The feature to notice first on this target is an arginine. It sits on a helix, at the edge of a mostly greasy helical surface, and it offers a binder both a positive charge and a long, flat side chain to lie against. The target is a MazG nucleotide pyrophosphohydrolase domain-containing protein from Rhizobium, and the sequence here may be only one domain of it. Every structure and every outcome below is a computer prediction; nothing has been tested in an assay.

Target sequence: MDMEVPKLRELGEPERQAVLERLAVTLKRTAQWAADEGDEALEMVMASVGRALLSVANDISSSEDILLAEDVAIRALSLMTSFHCRHPHYPLGPALH

Starting binder, 63 residues: NEILMNLPLLFAGPPPESEESFKLIAKKLFGVKDKKELDEMYKEYKKETKTPEFKKLKKKIFN

Modelled complex:
């Protein structure tokens, strides 16, 4: 997992929402894989970040909200990177390529 | 770990760079609106980040 999150400020609002929602879907799938592997701490943190991604996708109205959304997206990518480093045989999702 | 149960997101990636950044996360993402509660949560977060238990859990997530 090596893709950067696009600068959300450079996207229109529907594109920002779609990017964050797709990332949340990918993270939710990865969280299920972490649960399957018995990695409960990683799964718990992934679930929390997934809920945060959906929250920021639905309420992005200020530059402060955009910065928060970018921060949450980076955390999501960090978690998916950690998972794939430990479990390299799982397929990489259609994250933000 | 109390932070892991309440604010698990804080174990993903770097810690918030400031008190204001921490409070924005707690307020906007976890719905904490009470000023006294925000102050106490930040104080507890700062204390917990220095414990070996916090460091072990973060290492477990990223190793």
């Amino acid at each position: 997992m090596d893709m950067e999150v696009p600068k959300l400020r450079e996207l229109g609002e529907p594109e920002r929402q779609a990017v964050l929602e797709r990332l949340a879907v990918t993270l939710k799938r990865t969280a299920q894989w972490a649960a399957d592997e018995g990695d409960e701490a990683l799964e718990m943190v992934m679930a929390s970040v997934g809920r945060a991604l959906l929250s920021v996708a639905n309420d992005i109205s200020s530059s402060e909200d955009i910065l928060l959304a970018e921060d949450v997206a980076i955390r999501a990518l960090s978690l998916m990177t950690s998972f794939h480093c430990r479990h390299p045989h799982y397929p990489l999702g259609p994250a933000l390529h | 770990n109390e932070i892991l149960m309440n604010l698990p997101l804080l174990f993903a990636g770097p810690p918030p760079e400031s008190e204001e950044s921490f409070k924005l996360i707690a307020k906007k993402l976890f719905g904490v609106k009470d000023k006294k509660e925000l102050d106490e949560m930040y104080k507890e977060y700062k204390k917990e980040t220095k414990t070996p238990e916090f460091k072990k859990l973060k290492k477990k997530i990223f190793n």

That arginine is the target's Arg75. In the starting model, three binder residues reach it through their backbones: Leu9 at the end of helix 1, then Ala12 and Pro14 in the loop that follows. Around it, the binder's Pro8 and Leu9 cover the target's Val45, Ser48 and Val49, while Ile25 and Leu29 on helix 2 cover Leu68 and Ala52. Lys28 pairs with the target's Asp65. On helix 4, Ile61 sits against Ala41 and Val45, and Phe62 against Ser78 and Ser82. Each design below is built on the running best at that point and compared with it.

The first design is I25R + F62L, and it scores far below the start, which remains the running best. Ile25 rests on the target's Leu68 from helix 2, and Phe62 covers Ser78 and Ser82 from helix 4. The model gives no reliable placement for either new side chain. A charged arginine facing a leucine is a plausible problem, but the two replacements come together, so neither can be blamed alone.

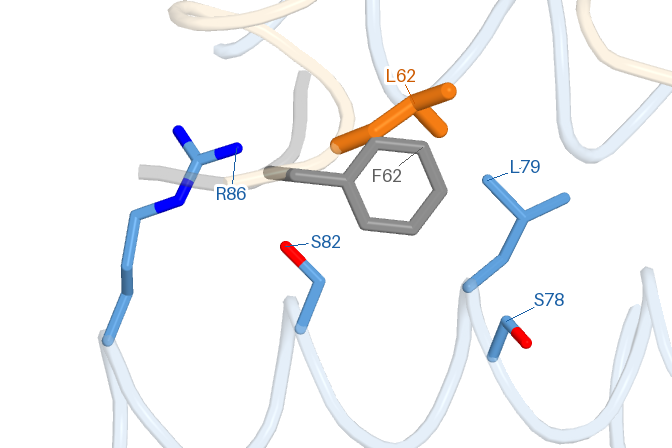
F62L, with the old side chain in gray, the new one in orange and the target's Ser78, Leu79, Ser82 and Arg86 in blue, the variant laid onto the earlier design's pose. The close-ups each come from a single predicted structure, whose polar contacts are dashed; only those that persist from model to model count as bonds in the text.

Next is L24K, again on the start. It scores below the running best, so it is not kept. Leu24, on helix 2, lies against the target's Glu64. Opposite charges might have been expected to help here, yet the prediction goes the other way, and with no dependable position for Lys24 the contacts don't say why.

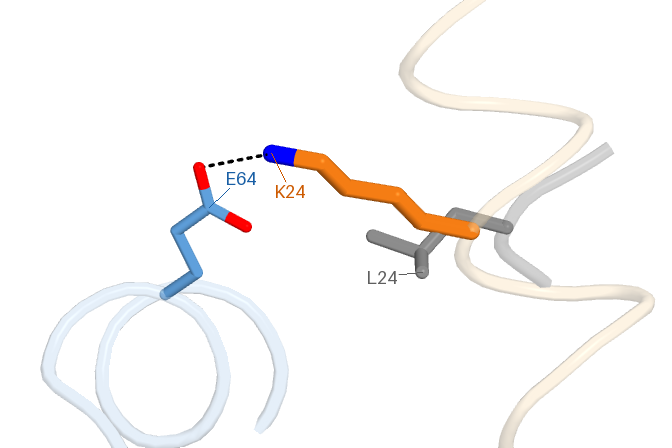
L24K beside the target's Glu64.

I25H + F62M returns to the first pair of positions with different side chains. This design is computed to be unfavorable, though by less than I25R + F62L, and the start stands. Once more the old contacts are Ile25 on Leu68 and Phe62 on Ser78 and Ser82, and once more the new ones can't be read with confidence. Histidine is more polar than isoleucine, which may suit Leu68 poorly, but the pair hides which replacement matters.

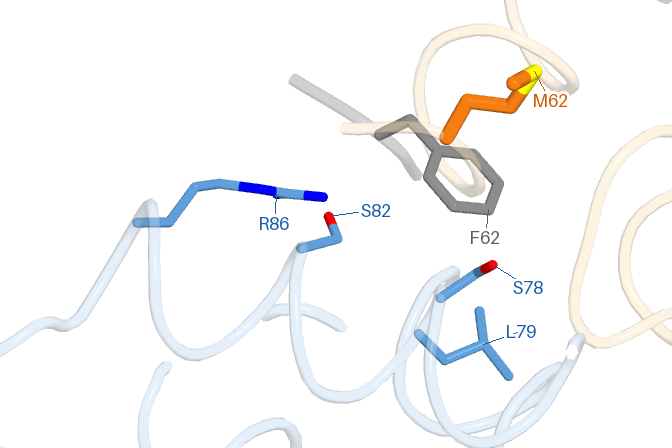
F62M near the target's Ser78, Leu79, Ser82 and Arg86, the variant laid onto the earlier design's pose.

With G13D, a single replacement in the loop after helix 1, the design scores below the running best and is dropped. Gly13 makes only a slight touch on the target's Arg75. An aspartate near an arginine sounds attractive on charge alone, but the model doesn't place Asp13 reliably, and nothing in the contacts accounts for the loss.

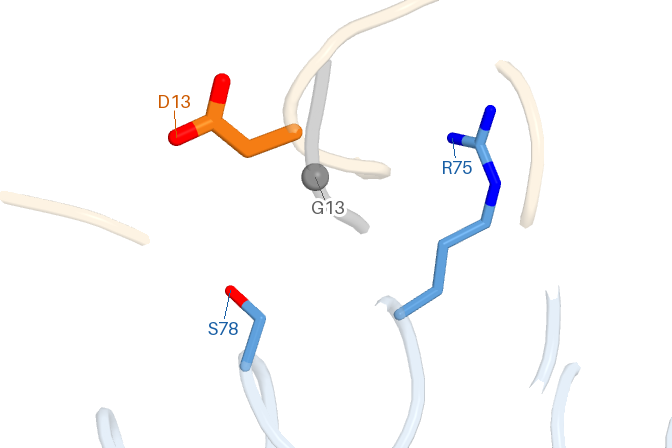
G13D with the target's Arg75 and Ser78.

L9Q + N63D changes the end of helix 1 and the last residue of the chain. It is computed to be strongly unfavorable, and the start is still the one to beat. Leu9 packs against the target's Val49 and Arg75 and also gives Arg75 a backbone hydrogen bond; Asn63 only grazes Ser82 and Arg86. Swapping a greasy side chain for a polar one against Val49 is a likely cost, though the design doesn't separate it from N63D, and neither new residue has a trustworthy pose.

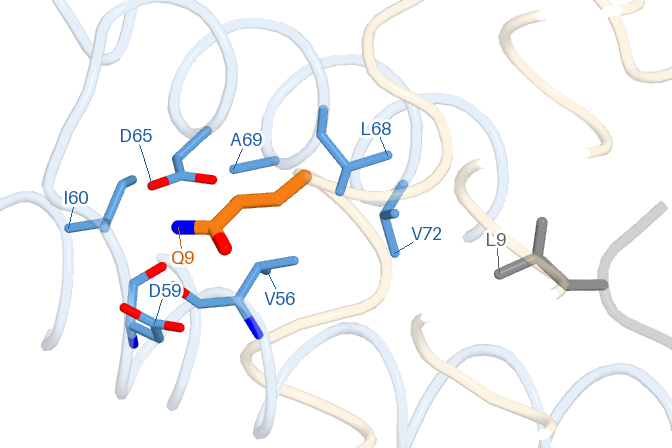
L9Q with the target's Val56, Asp59, Ile60, Asp65, Leu68, Ala69 and Val72, the variant laid onto the earlier design's pose.

The following design carries F30H, on helix 2, and scores far below the running best, which doesn't change. Phe30 has no lasting contact with the target in the starting model, so there is no lost contact to point to, and His30 isn't placed with confidence. The interface simply doesn't explain this one.

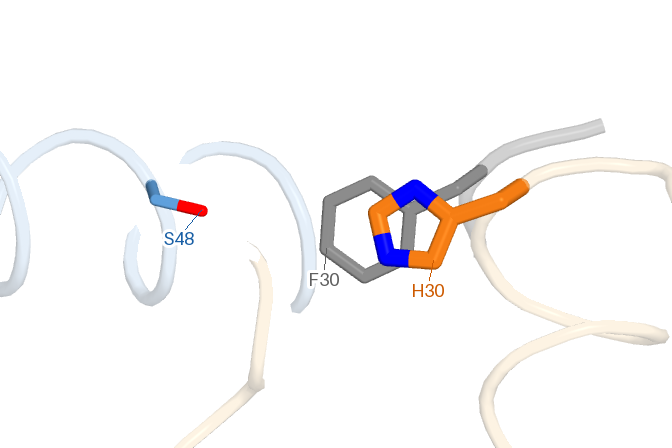
F30H with the target's Ser48.

P14S, in the loop facing Arg75, scores far above the start and becomes the running best. The backbone hydrogen bond from position 14 to the target's Arg75 is there before and after. What changes is the pose: the binder shifts, Glu2 forms a salt bridge with the target's Arg51, and Asn6 settles against Val45 and Ser48. In exchange, Leu24 leaves Glu64, Leu29 leaves Leu68 and Ile61 leaves Val45. The new polar contacts on helix 1 may be part of the gain.

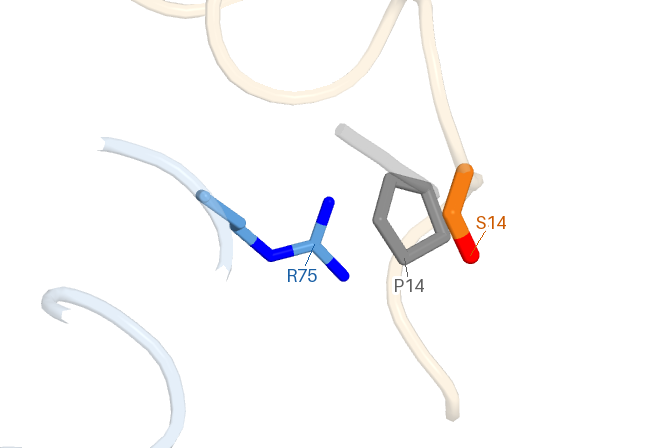
P14S beside the target's Arg75.

On top of P14S comes G13K, one residue earlier in the loop. This design is computed to be favorable, scoring above the running best and replacing it. Gly13 has no lasting contact by now, and Lys13 only brushes the target's Ser78, while Lys60 of the binder loses its backbone hydrogen bond to Arg86. Those contacts are too thin to explain the improvement, and a lysine near Arg75 gains nothing from charge.

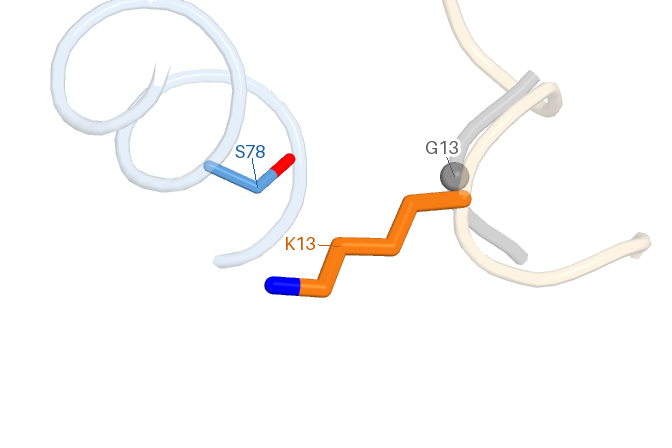
G13K with the target's Ser78.

E2I is made at the start of helix 1, and the result scores far below the running best, so Glu2 stays. In this pose Glu2 has a hydrogen bond to the target's Ser48 and a salt bridge with Arg51. Isoleucine can form neither with its side chain, which is a reasonable explanation, though Ile2 itself has no clear position in the model.

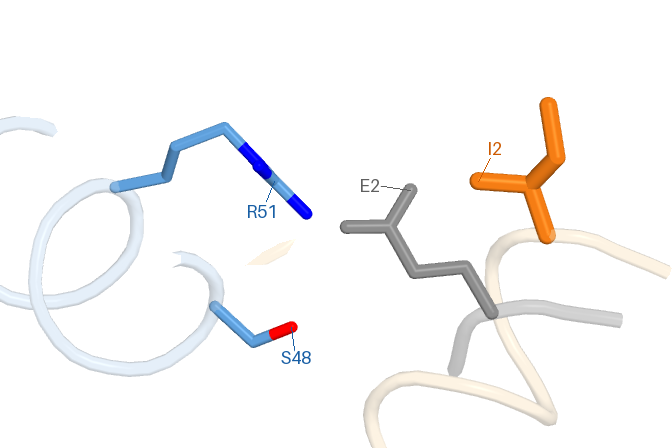
E2I with the target's Ser48 and Arg51.

I61V trims one carbon from a helix 4 side chain. It scores about level with the running best and isn't carried forward. Ile61 packs on the target's Leu42 and gives Ser82 a backbone hydrogen bond, and Val61 does both as well. Elsewhere, Leu10 gains a backbone hydrogen bond to Arg75, while Asn6 comes off Ser48 and Phe62 off Ser78. Two greasy side chains of similar shape probably serve equally well here.

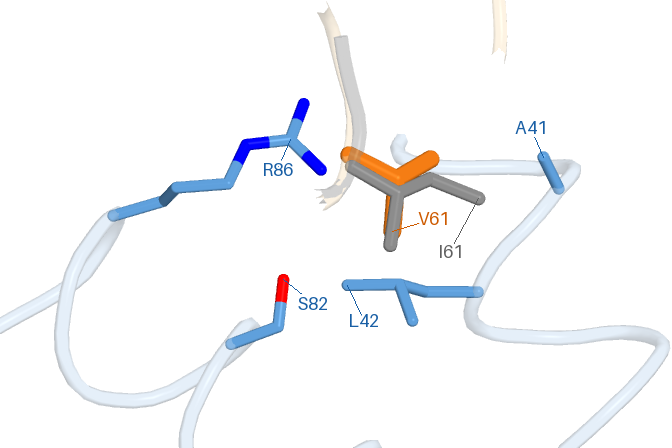
I61V with the target's Ala41, Leu42, Ser82 and Arg86.

P8E + L24Q alters helix 1 and helix 2 together, and the design scores above the running best and takes its place. Position 8 has no lasting target contact with either residue. Leu24 packs on the target's Leu68, which Gln24 barely reaches. Meanwhile Asn6 gains a hydrogen bond to Ser48, Ser14 adds a second one to Arg75, and Lys28 closes in on Asp65. Glu2 gives up its salt bridge with Arg51, and Asn6 its packing on Val45 and Ser48. The added polar contacts may outweigh the losses, but credit can't be split between the two replacements.

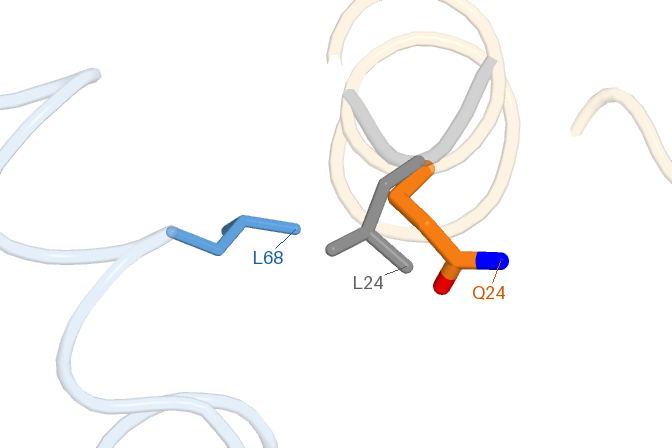
L24Q with the target's Leu68.

M5E + N6A, two neighbors on helix 1, comes out roughly even with the running best, which is kept. Glu5 still lies on the target's Met44, as Met5 does. Ala6 loses the hydrogen bond to Ser48 and only skims Met44, Val45 and Ser48. Leu10 picks up Val72, Gln24 picks up Leu68 and Phe30 picks up Val49, while Lys28 moves off Asp65 and Leu29 off Ala52 and Leu53. Gains and losses seem to cancel.

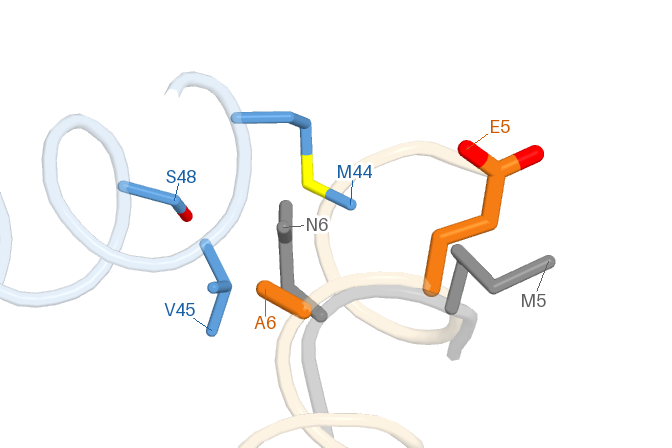
M5E + N6A with the target's Met44, Val45 and Ser48.

S14R puts a large charged residue into the loop at Arg75, and it scores far below the running best, so Ser14 remains. Ser14 has both a backbone hydrogen bond and a further hydrogen bond to the target's Arg75. Arg14 has no reliable pose, but its bulk, and its positive charge beside another arginine, are likely reasons.

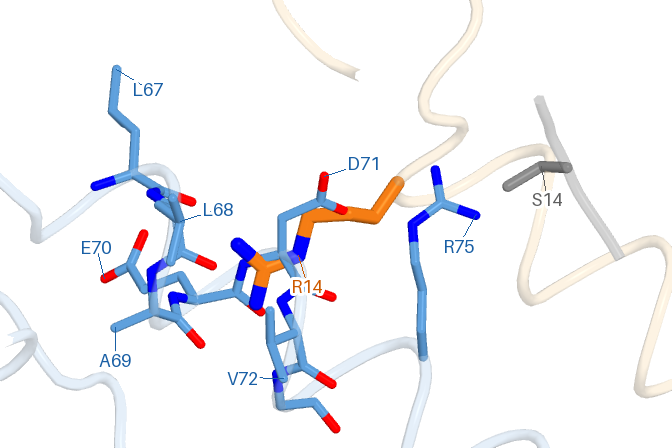
S14R with the target's Leu67, Leu68, Ala69, Glu70, Asp71, Val72, Ala73 and Arg75, the variant laid onto the earlier design's pose.

K28G + I61E touches helix 2 and helix 4 at once. It is computed to be strongly unfavorable, and the running best holds. Lys28 pairs with the target's Asp65 and packs on it and Leu68; Gly28 merely grazes Val56 and Leu68. Glu61 keeps the backbone hydrogen bond to Ser82 and gains a salt bridge with Arg86, but leaves Leu42 and sits near Asp39, a like charge. Ser14 also loses its extra hydrogen bond to Arg75. Losing the Asp65 pairing and the greasy contact could both hurt, in proportions this design can't show.

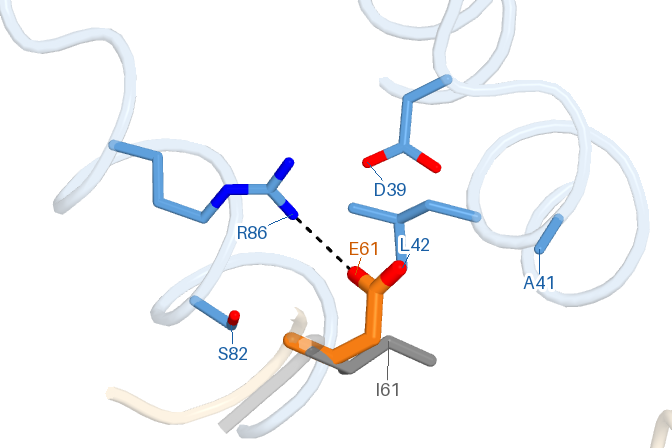
I61E with the target's Asp39, Ala41, Leu42, Ser82 and Arg86.

F11V + S14R pairs a change at the end of helix 1 with the arginine already seen in the loop. The design scores far below the running best, which again stays put. Phe11 lies against the target's Arg75, and Ser14 hydrogen-bonds to it. Neither new residue is placed with confidence. S14R alone already fares about this badly, so this design says little about F11V.

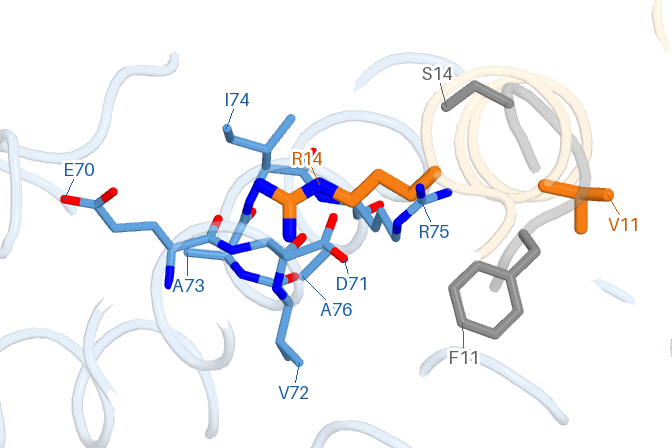
F11V + S14R with the target's Glu70, Asp71, Val72, Ala73, Ile74, Arg75 and Ala76, the variant laid onto the earlier design's pose.

L10I keeps the same atoms and moves a branch on helix 1, yet it scores far below the running best and is set aside. Leu10 packs on the target's Arg75; Ile10 turns up against Ser48 and Val49 instead. Leu29 also loses Leu53, and Phe30 loses Ala52. The difference in shape between the two side chains seems to be enough to disturb the fit.

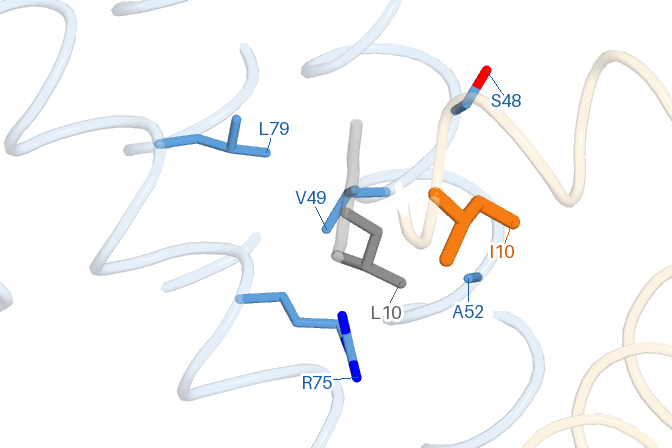
L10I with the target's Ser48, Val49, Ala52, Arg75 and Leu79.

Q24F + I61E is computed to be strongly unfavorable, and the running best carries on. Phe24 does pack on the target's Leu68, which Gln24 barely touches. Glu61 behaves as before, trading Leu42 for a salt bridge with Arg86 and a place near Asp39. Glu2, Asn6 and Phe62 gain contacts with Met44, Val45 and Leu79, but Lys28 comes off Asp65, Leu29 off Leu53 and Phe30 off Ala52. The negative charge near Asp39 may weigh against it, though Q24F can't be cleared.

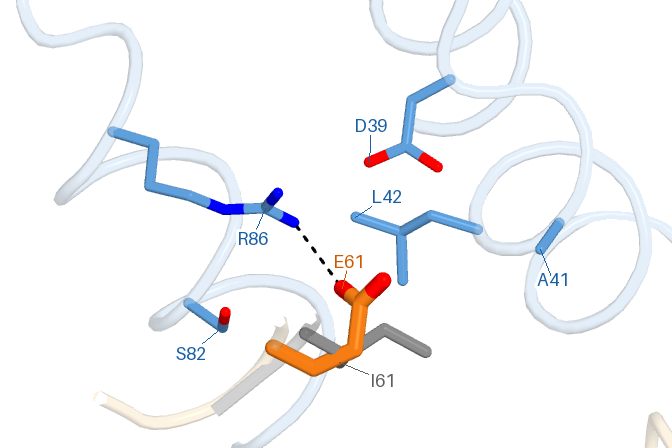
I61E with the target's Asp39, Ala41, Leu42, Ser82 and Arg86.

F11I tests position 11 by itself, and it scores far below the running best, leaving it unchanged. Phe11 packs on the target's Arg75. Ile11 isn't placed reliably, but it lacks the flat aromatic ring that suits an arginine side chain, and that is the likeliest reason.

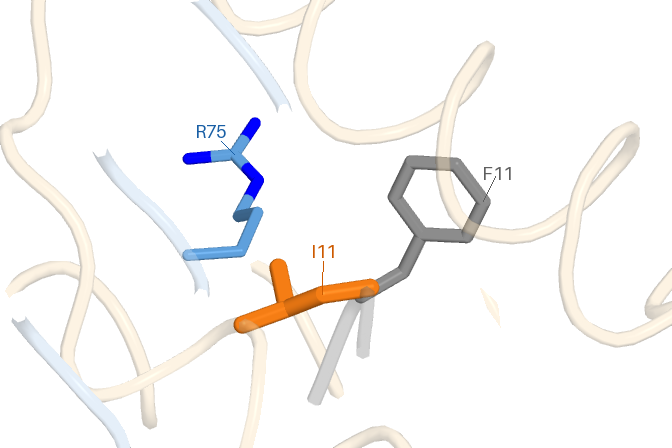
F11I beside the target's Arg75.

The best design overall is therefore the start with P8E, G13K, P14S and L24Q, and it is predicted to be far better than the start.

Final binder: NEILMNLELLFAKSPPESEESFKQIAKKLFGVKDKKELDEMYKEYKKETKTPEFKKLKKKIFN

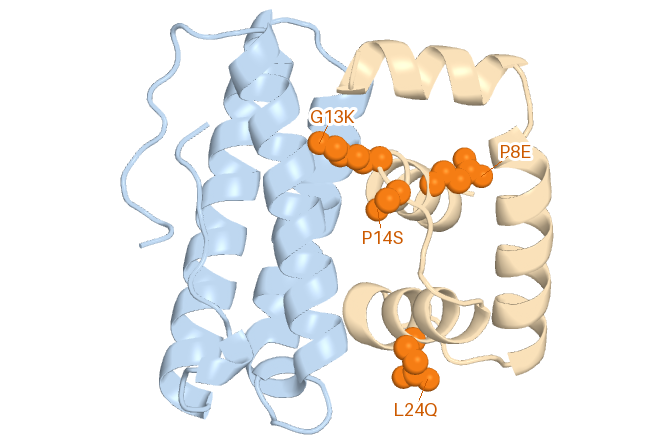
The whole final complex, with the target in pale blue, the binder in pale orange and the side chains that differ from the start as orange spheres.

What this target wants, as far as the predictions go, begins at Arg75. They favor an aromatic at binder position 11, a leucine at 10, and a small polar serine at 14, with backbone hydrogen bonds from 14 and 15. Arginine at 14 is disfavored in both designs that carry it, and isoleucine fails at both 10 and 11.

The greasy surface wants greasy side chains. In the final model Leu9 covers the target's Ala41 and Val45, Ile25 covers Leu68 and Val72, and Leu29 covers Ala52, Leu53 and Val72. Polar replacements at 9 and 25 do poorly, but always alongside another change. Phe30 is worth keeping, since histidine there is strongly disfavored, and Phe62 probably is too, though it was never tested alone. At 61, isoleucine and valine look interchangeable against Leu42, while glutamate appears only in designs that fall far behind, each with a second replacement.

At the edges, Lys28 suits Asp65, and losing it is a likely but unproven cost. Met5 and Asn6 tolerate change as a pair. Glu2 mattered when it was tested, yet its salt bridge is absent from the final model, so its role there is uncertain. Position 24 favors glutamine over leucine only in company with P8E, and lysine there does worse than leucine. Position 13 accepts lysine but not aspartate, judged on different backgrounds and for reasons the contacts don't reveal. The broad advice the predictions favor is to hold Arg75 with an aromatic and a small polar loop residue, keep the center greasy, and avoid putting bulk or positive charge at position 14.